# Minibinder substitutions against a Sulfitobacter DUF3775 domain-containing protein

Target sequence: MLDISNRKVRQIIEYGHEIERAENELRGFMETLNEEECYSLIAIMWIGRESFAPEEVQEALATARSEAMTPTADYLIGTPHFPDHLEAGLELLGMAEEEAD

Starting binder: SEEEERRYYEELKEFGEIQDILDEIMKILRRMLKEVREEGGPDAEKAIEILEEMIKIVRDAQFAVDRIMAEIEQKLRQM

Here is the predicted structure of the unmutated complex.
Amino acid sequence: MLDISNRKVRQIIEYGHEIERAENELRGFMETLNEEECYSLIAIMWIGRESFAPEEVQEALATARSEAMTPTADYLIGTPHFPDHLEAGLELLGMAEEEAD
Amino acid sequence: SEEEERRYYEELKEFGEIQDILDEIMKILRRMLKEVREEGGPDAEKAIEILEEMIKIVRDAQFAVDRIMAEIEQKLRQM
Repeated sequence: MLDISNRKVRQIIEYGHEIERAENELRGFMETLNEEECYSLIAIMWIGRESFAPEEVQEALATARSEAMTPTADYLIGTPHFPDHLEAGLELLGMAEEEAD
Repeated sequence: SEEEERRYYEELKEFGEIQDILDEIMKILRRMLKEVREEGGPDAEKAIEILEEMIKIVRDAQFAVDRIMAEIEQKLRQM
């Protein structure tokens, strides 16, 4: 089960599309995330990049926990096309629709 | 220095190109895997095994490039 809300992931995607201007905002926002939210974020990105299949989400989470030696923001921002990967990950995991209420 | 900073940006560009290629390879492999699973046939089990092995190899390469690029980004922030 993922521990990060669709709304937070979408905020990160929005910053990512404007990264040249919004990097500091993105880094500040990511500092508000707890460890499990960070691992969930990375897993979503990996699934969107197809490094893991959506049914492998628990393996992706376990890998994120074991490989998290760099600050999450540095890793995410250093990954090419990370906003697109996050968007695709949300879609593949059935998280693309914000809770419509 | 400015020269070191410029070299790091050049490396990021080159590794980013490698990552784009790895991403495309992964998409092809997963599309092939989906097709083999849907079509089936006498050789499907072997093809699935090979494709899953190739996916793991490409995933490991993606992670290696991820680490290199993240390290370069971290160094650039500290300069």

All structures and binding outcomes here are computed predictions, with no experiment behind them.

## Glutamine 74 to tyrosine

In a word, the predicted effect of changing binder glutamine 74 to tyrosine was neutral. On the second helix, Gln74 had only grazed target Asp74, and the ring found no stable contact. The starting design remained the current lead.

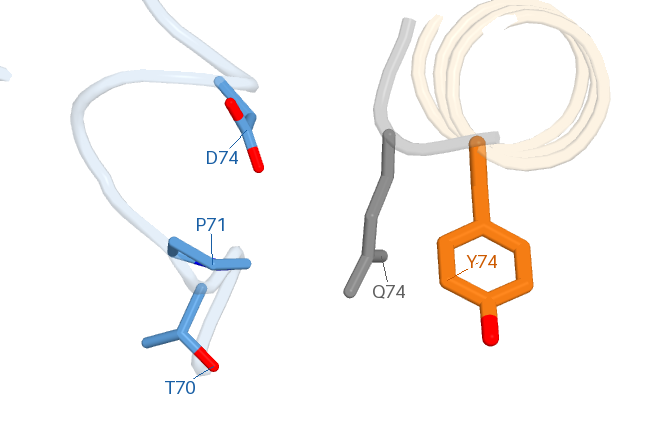
Glutamine 74 to tyrosine near target Thr70, Pro71 and Asp74, with the old side chain gray, the new one orange and target residues blue. In every panel, a dashed line is a polar contact in that particular model; a bond that most other predictions lack is treated as absent in the text.

## Arginine 67 to asparagine

Following the substitution of binder arginine 67 to asparagine, predicted binding was stronger. This second-helix arginine had formed a salt bridge with target Glu67, whereas asparagine merely brushed target Tyr75. The contacts did not explain the gain, but the bridge appeared dispensable. This variant became the current lead.

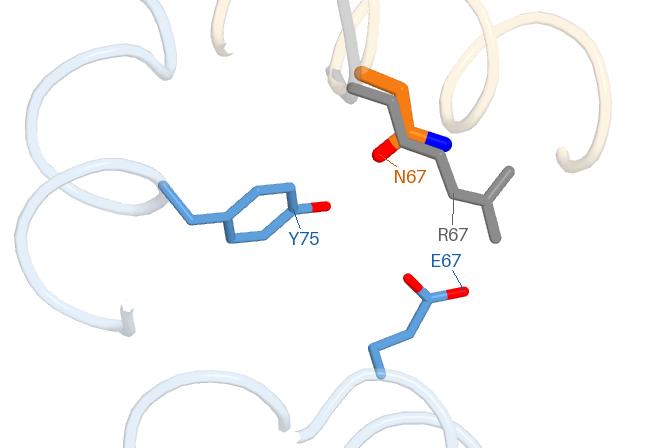
Arginine 67 to asparagine, with target Glu67 and Tyr75.

## Arginine 30 to lysine, glutamine 62 to leucine

Arginine 30 to lysine with glutamine 62 to leucine left the binder's predicted hold far looser than the current lead's. No reliable binding geometry emerged. On the first helix, binder Arg30 had hydrogen-bonded to the backbone of target Glu50 and Ser51 and lain against Glu50, Phe52 and Ala53. On the second, Gln62 had hydrogen-bonded to target Ser51.

Lysine lacks arginine's broad array of hydrogen-bond donors, and leucine's side chain has none, so either could have undermined the grip on this loop. Neither was kept.

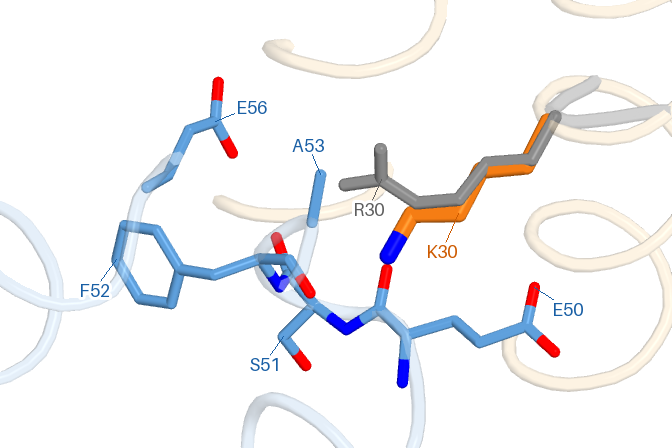
Arginine 30 to lysine, overlaid on the earlier pose, with target Glu50, Ser51, Phe52, Ala53 and Glu56.

## Lysine 27 to serine, methionine 69 to arginine

The modeled complex suggested that lysine 27 to serine with methionine 69 to arginine tightened binding. Binder position 27, on the first helix, only skimmed target Glu50 before and after. On the second helix, Arg69 preserved methionine's packing against target Pro80 and added a hydrogen bond to the backbone of Gly78.

Arginine's aliphatic stem and polar tip plausibly suited that loop, although neither substitution was tested alone. Binder Gln19 lost contact with target Pro80, and binder Arg77 lost its salt bridge to target Glu23. The pair entered the current lead.

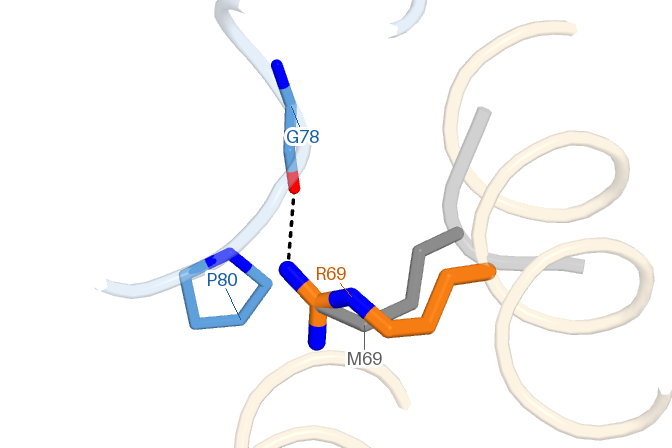
Methionine 69 to arginine, with target Gly78 and Pro80.

## Methionine 26 to tyrosine, aspartate 66 to leucine, asparagine 67 to methionine

Summed up briefly, methionine 26 to tyrosine, aspartate 66 to leucine and asparagine 67 to methionine were together predicted to be much worse. The variant had no dependable placement and was dropped.

Binder Met26, on the first helix, had rested against target Glu50. Asp66, on the second, had formed a salt bridge with target Arg49 and both hydrogen-bonded to and packed against Tyr75, while Asn67 had no lasting contact. Leucine could not supply those polar bonds, but tyrosine's bulk was also suspect.

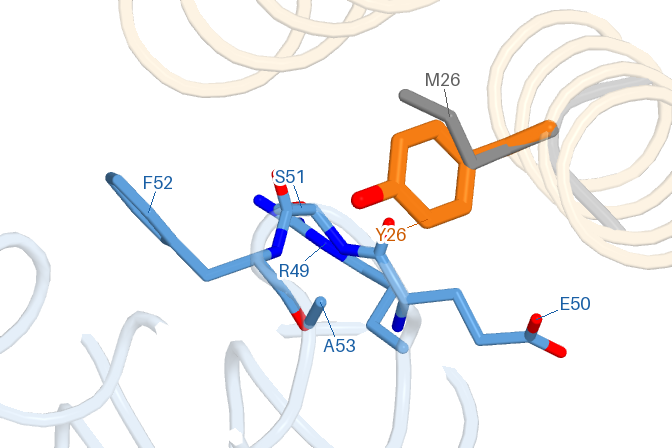
Methionine 26 to tyrosine, overlaid on the earlier pose, with target Arg49 through Ala53.

## Asparagine 67 to lysine

After binder asparagine 67 was changed to lysine, predicted binding was about as strong as before. Asparagine had no persistent partner, and lysine made only glancing contact with target Glu67. Restoring a positive charge here brought no evident benefit, so Asn67 stayed.

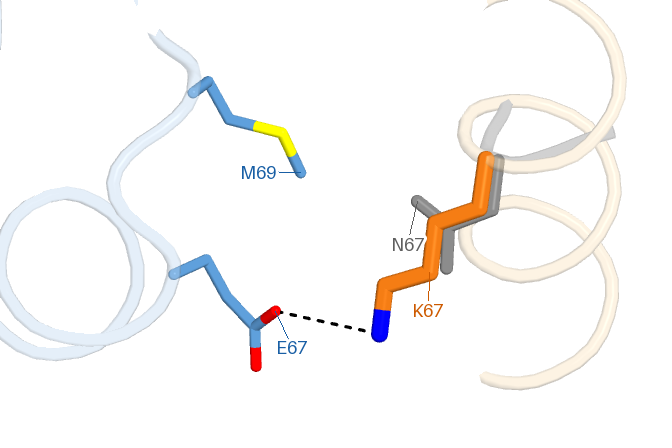
Asparagine 67 to lysine, with target Glu67 and Met69.

## Glutamine 62 to tyrosine, aspartate 66 to tryptophan, arginine 69 to aspartate

Glutamine 62 to tyrosine, aspartate 66 to tryptophan and arginine 69 to aspartate left the predicted hold much looser. The binder could not be placed with confidence.

These second-helix residues had bonded to target Ser51, to Arg49 and Tyr75, and to the Gly78 backbone, respectively. Large rings may have crowded the first two sites, while aspartate lacked arginine's reach and donor groups. Individual effects could not be separated, and the current lead stood.

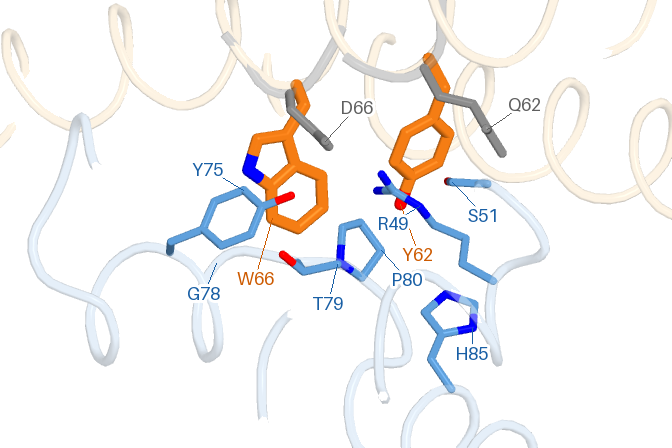
Aspartate 66 to tryptophan and glutamine 62 to tyrosine, overlaid on the earlier pose, near target Arg49, Ser51 and Tyr75.

## Methionine 26 to phenylalanine, arginine 59 to glutamate, glutamate 73 to aspartate

Modeling suggested that methionine 26 to phenylalanine, arginine 59 to glutamate and glutamate 73 to aspartate greatly loosened binding. No credible complex formed, and none was retained.

On the second helix, binder Arg59 had hydrogen-bonded to the target Ser51 backbone, packed against Ser51 and Phe52, and formed a salt bridge with Glu56. Glutamate would have faced that acid with a like charge. The ring replacing Met26 beside target Glu50 was another possible cause, whereas binder Glu73 had only grazed target Gly78.

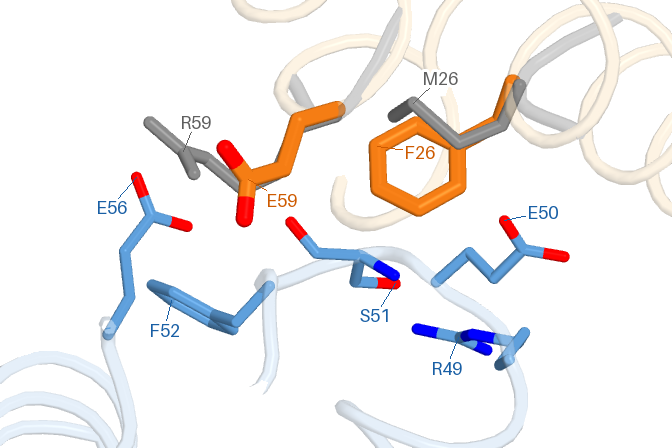
Arginine 59 to glutamate and methionine 26 to phenylalanine, overlaid on the earlier pose, near target Glu50, Ser51, Phe52 and Glu56.

## Arginine 37 to glutamine

One word for the predicted result of binder arginine 37 to glutamine would be neutral. Neither side chain engaged the target consistently from this first-helix position, which probably explained the indifference. The current lead kept Arg37.

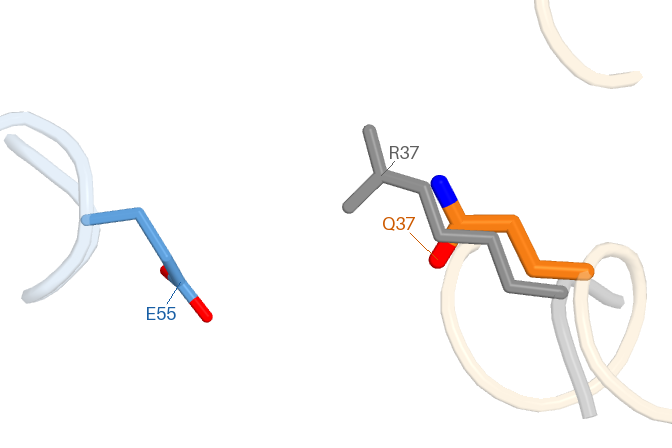
Arginine 37 to glutamine, with target Glu55.

## Methionine 26 to tyrosine

With binder methionine 26 changed to tyrosine alone, predicted binding was far weaker. Methionine had packed against target Glu50, but the tyrosine variant had no trustworthy pose. A rigid ring probably fitted poorly where a flexible chain had sat. This substitution could by itself have accounted for the earlier loss alongside Leu66 and Met67. Met26 stayed.

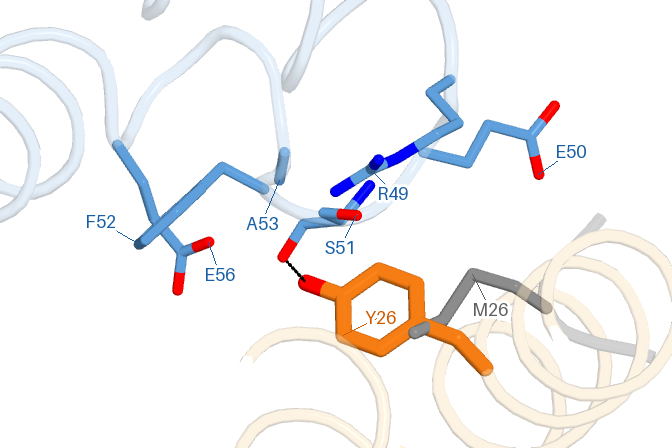
Methionine 26 to tyrosine, with target Arg49 through Ala53 and Glu56.

## Methionine 26 to phenylalanine, arginine 59 to tryptophan, aspartate 66 to lysine

Methionine 26 to phenylalanine, arginine 59 to tryptophan and aspartate 66 to lysine left the modeled hold far looser than the current lead's. The binder's placement became uncertain, and the variant was discarded.

Phenylalanine again put a ring beside target Glu50, tryptophan removed the charge that had paired with target Glu56, and lysine set a positive charge where target Arg49 had met an acid. Any of these might have been responsible.

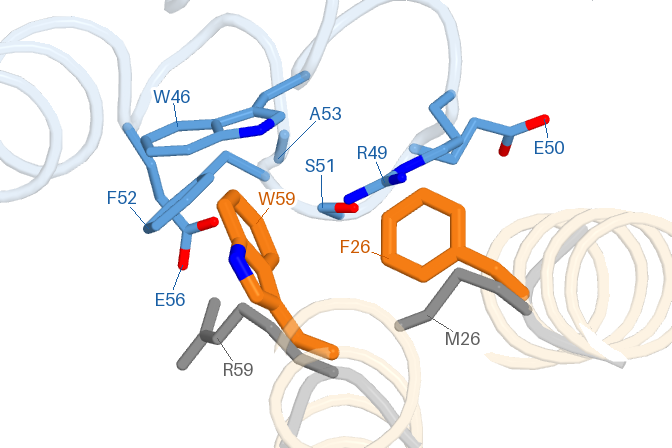
Arginine 59 to tryptophan and methionine 26 to phenylalanine, overlaid on the earlier pose, near target Trp46, Glu50, Phe52 and Glu56.

## Aspartate 23 to glutamate, glutamate 73 to valine, glutamine 74 to tyrosine

The modeled complex indicated that aspartate 23 to glutamate, glutamate 73 to valine and glutamine 74 to tyrosine tightened binding. On the first helix, binder Glu23 kept aspartate's packing against target Arg49 and gained a hydrogen bond to His85, probably through its extra length. Binder Val73 packed against target Asp74, replacing an acid that had only brushed Gly78. Binder Tyr74 touched target Asp74 lightly, where glutamine had no firm contact.

Elsewhere, binder Gln19, Phe63 and Arg69 gained packing against target Pro80, Thr63 and Gly78, respectively. Tyr74 had been neutral in the starting design, making the other two likelier contributors, though neither was isolated. All three entered the current lead.

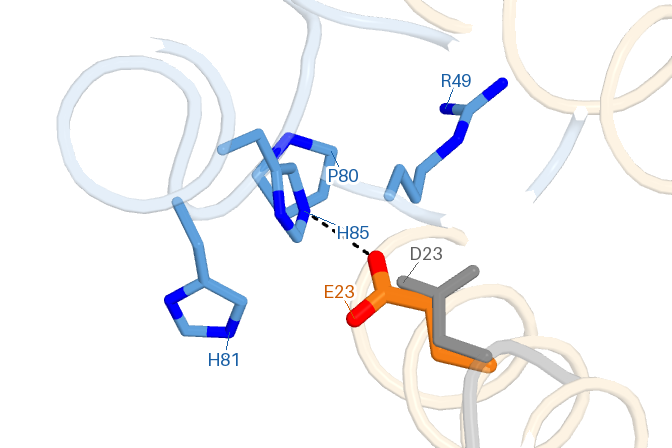
Aspartate 23 to glutamate, with target Arg49, Pro80, His81 and His85.

## Arginine 77 to histidine

In a word, the prediction for binder arginine 77 to histidine was better. Near the end of the second helix, Arg77 no longer made its original salt bridges and sat against the like-charged target Arg27. Histidine, mostly uncharged at neutral pH, kept that packing and probably relieved the repulsion. Binder Val73 also gained contact with target Ile77. This variant became the current lead.

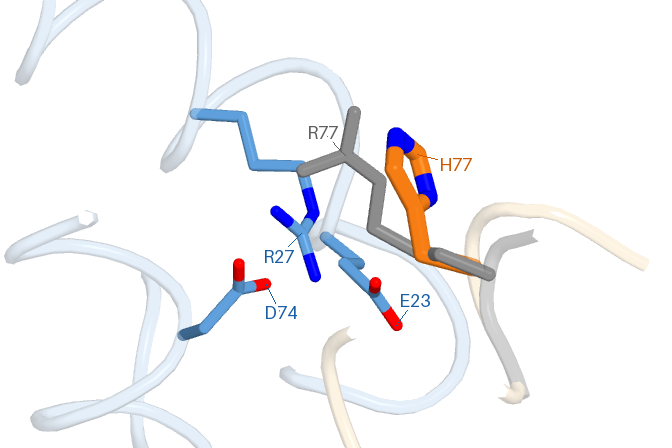
Arginine 77 to histidine, with target Glu23, Arg27 and Asp74.

## Methionine 26 to tryptophan

Following the substitution of binder methionine 26 to tryptophan, predicted binding was much weaker. The ring extended methionine's contact with target Glu50 to Ser51 and Phe52. However, binder Arg30 lost its packing and backbone hydrogen bond with Glu50, while gaining a salt bridge to target Glu56. Binder Asp20 also lost its hydrogen bond to target His81.

The added bulk apparently disturbed neighboring interactions worth more than the new packing. Met26 was retained.

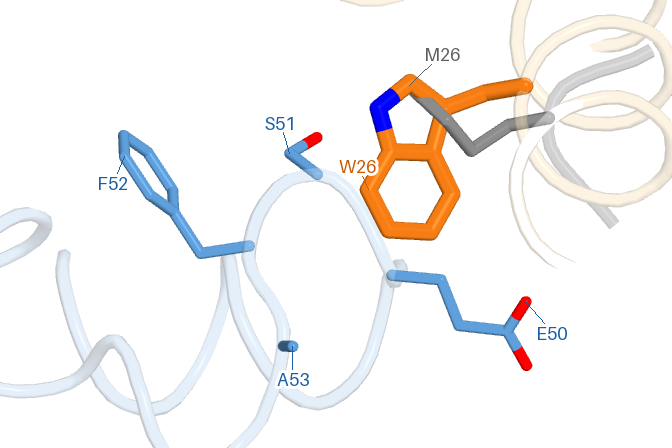
Methionine 26 to tryptophan, with target Glu50, Ser51, Phe52 and Ala53.

## Aspartate 66 to phenylalanine

Binder aspartate 66 to phenylalanine left the predicted hold far looser than the current lead's. No convincing pose remained. Phenylalanine could neither pair with target Arg49 nor hydrogen-bond to Tyr75. Together with the leucine, tryptophan and lysine variants, this isolated substitution suggested that the site favored a compact acid. Asp66 stayed.

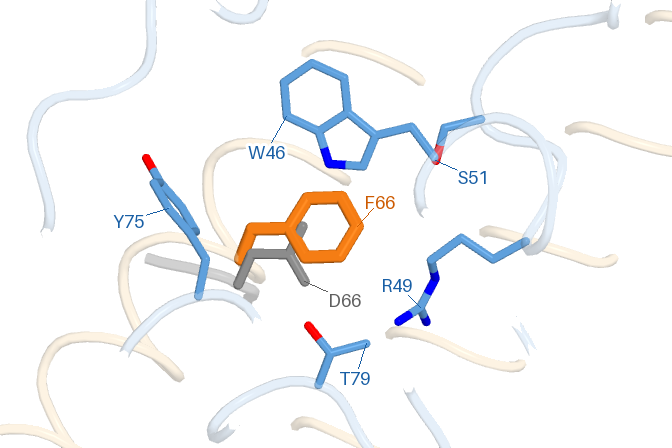
Aspartate 66 to phenylalanine, overlaid on the earlier pose, with target Trp46, Arg49, Ser51, Tyr75 and Thr79.

## Methionine 26 to arginine, phenylalanine 63 to tyrosine, valine 73 to isoleucine

Modeling suggested that methionine 26 to arginine, phenylalanine 63 to tyrosine and valine 73 to isoleucine sharply loosened binding. The complex was not reliably defined, and the current lead stood.

Binder Phe63, on the second helix, had nestled against target Trp46, Phe52 and Thr63, where an added hydroxyl might have lacked room. Arginine introduced charge at Met26's contact with target Glu50, close to binder Arg30, and isoleucine enlarged Val73 against target Asp74 and Ile77. The cause remained unresolved.

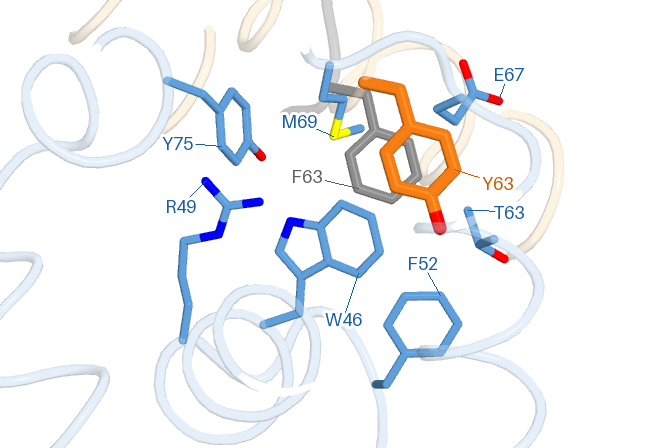
Phenylalanine 63 to tyrosine, overlaid on the earlier pose, near target Trp46, Phe52 and Thr63.

## The resulting design

The best design overall was the histidine 77 variant, predicted to bind far better than the start, with a confidently modeled interface. It carried Glu23, Ser27, Asn67, Arg69, Val73, Tyr74 and His77.

Final binder: SEEEERRYYEELKEFGEIQDILEEIMSILRRMLKEVREEGGPDAEKAIEILEEMIKIVRDAQFAVDNIRAEIVYKLHQM

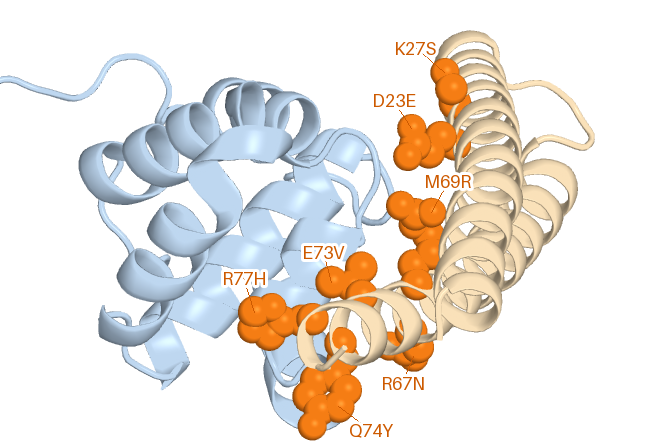
The whole final complex, with the target pale blue, the binder pale orange and side chains differing from the start as orange spheres.

## What the predictions favored

The clearest preferences were for flexible methionine at binder position 26, against target Glu50, and aspartate at 66, engaging target Arg49 and Tyr75. Binder Arg30, Arg59 and Gln62 supplied hydrogen bonds to the target's Glu50–Ser51 loop, and Phe63 supplied aromatic packing against target Trp46 and Phe52. These four were replaced only in combinations, so their individual importance was less certain.

Around that core, the predictions favored uncharged histidine at 77 beside target Arg27. Grouped substitutions supported glutamate at 23 reaching target His85, arginine at 69 bonding to the target Gly78 backbone, and small, nonpolar valine at 73. Position 67 did better with asparagine than arginine and tolerated lysine, while the substitutions tested alone at 37 and 74 mattered little.

The predictions argued against aromatic rings at 26, loss of the acid at 66 and an unpaired positive charge beside target Arg27. They favored preserving the polar network around the target's Arg49–Ala53 stretch over adding bulk to it.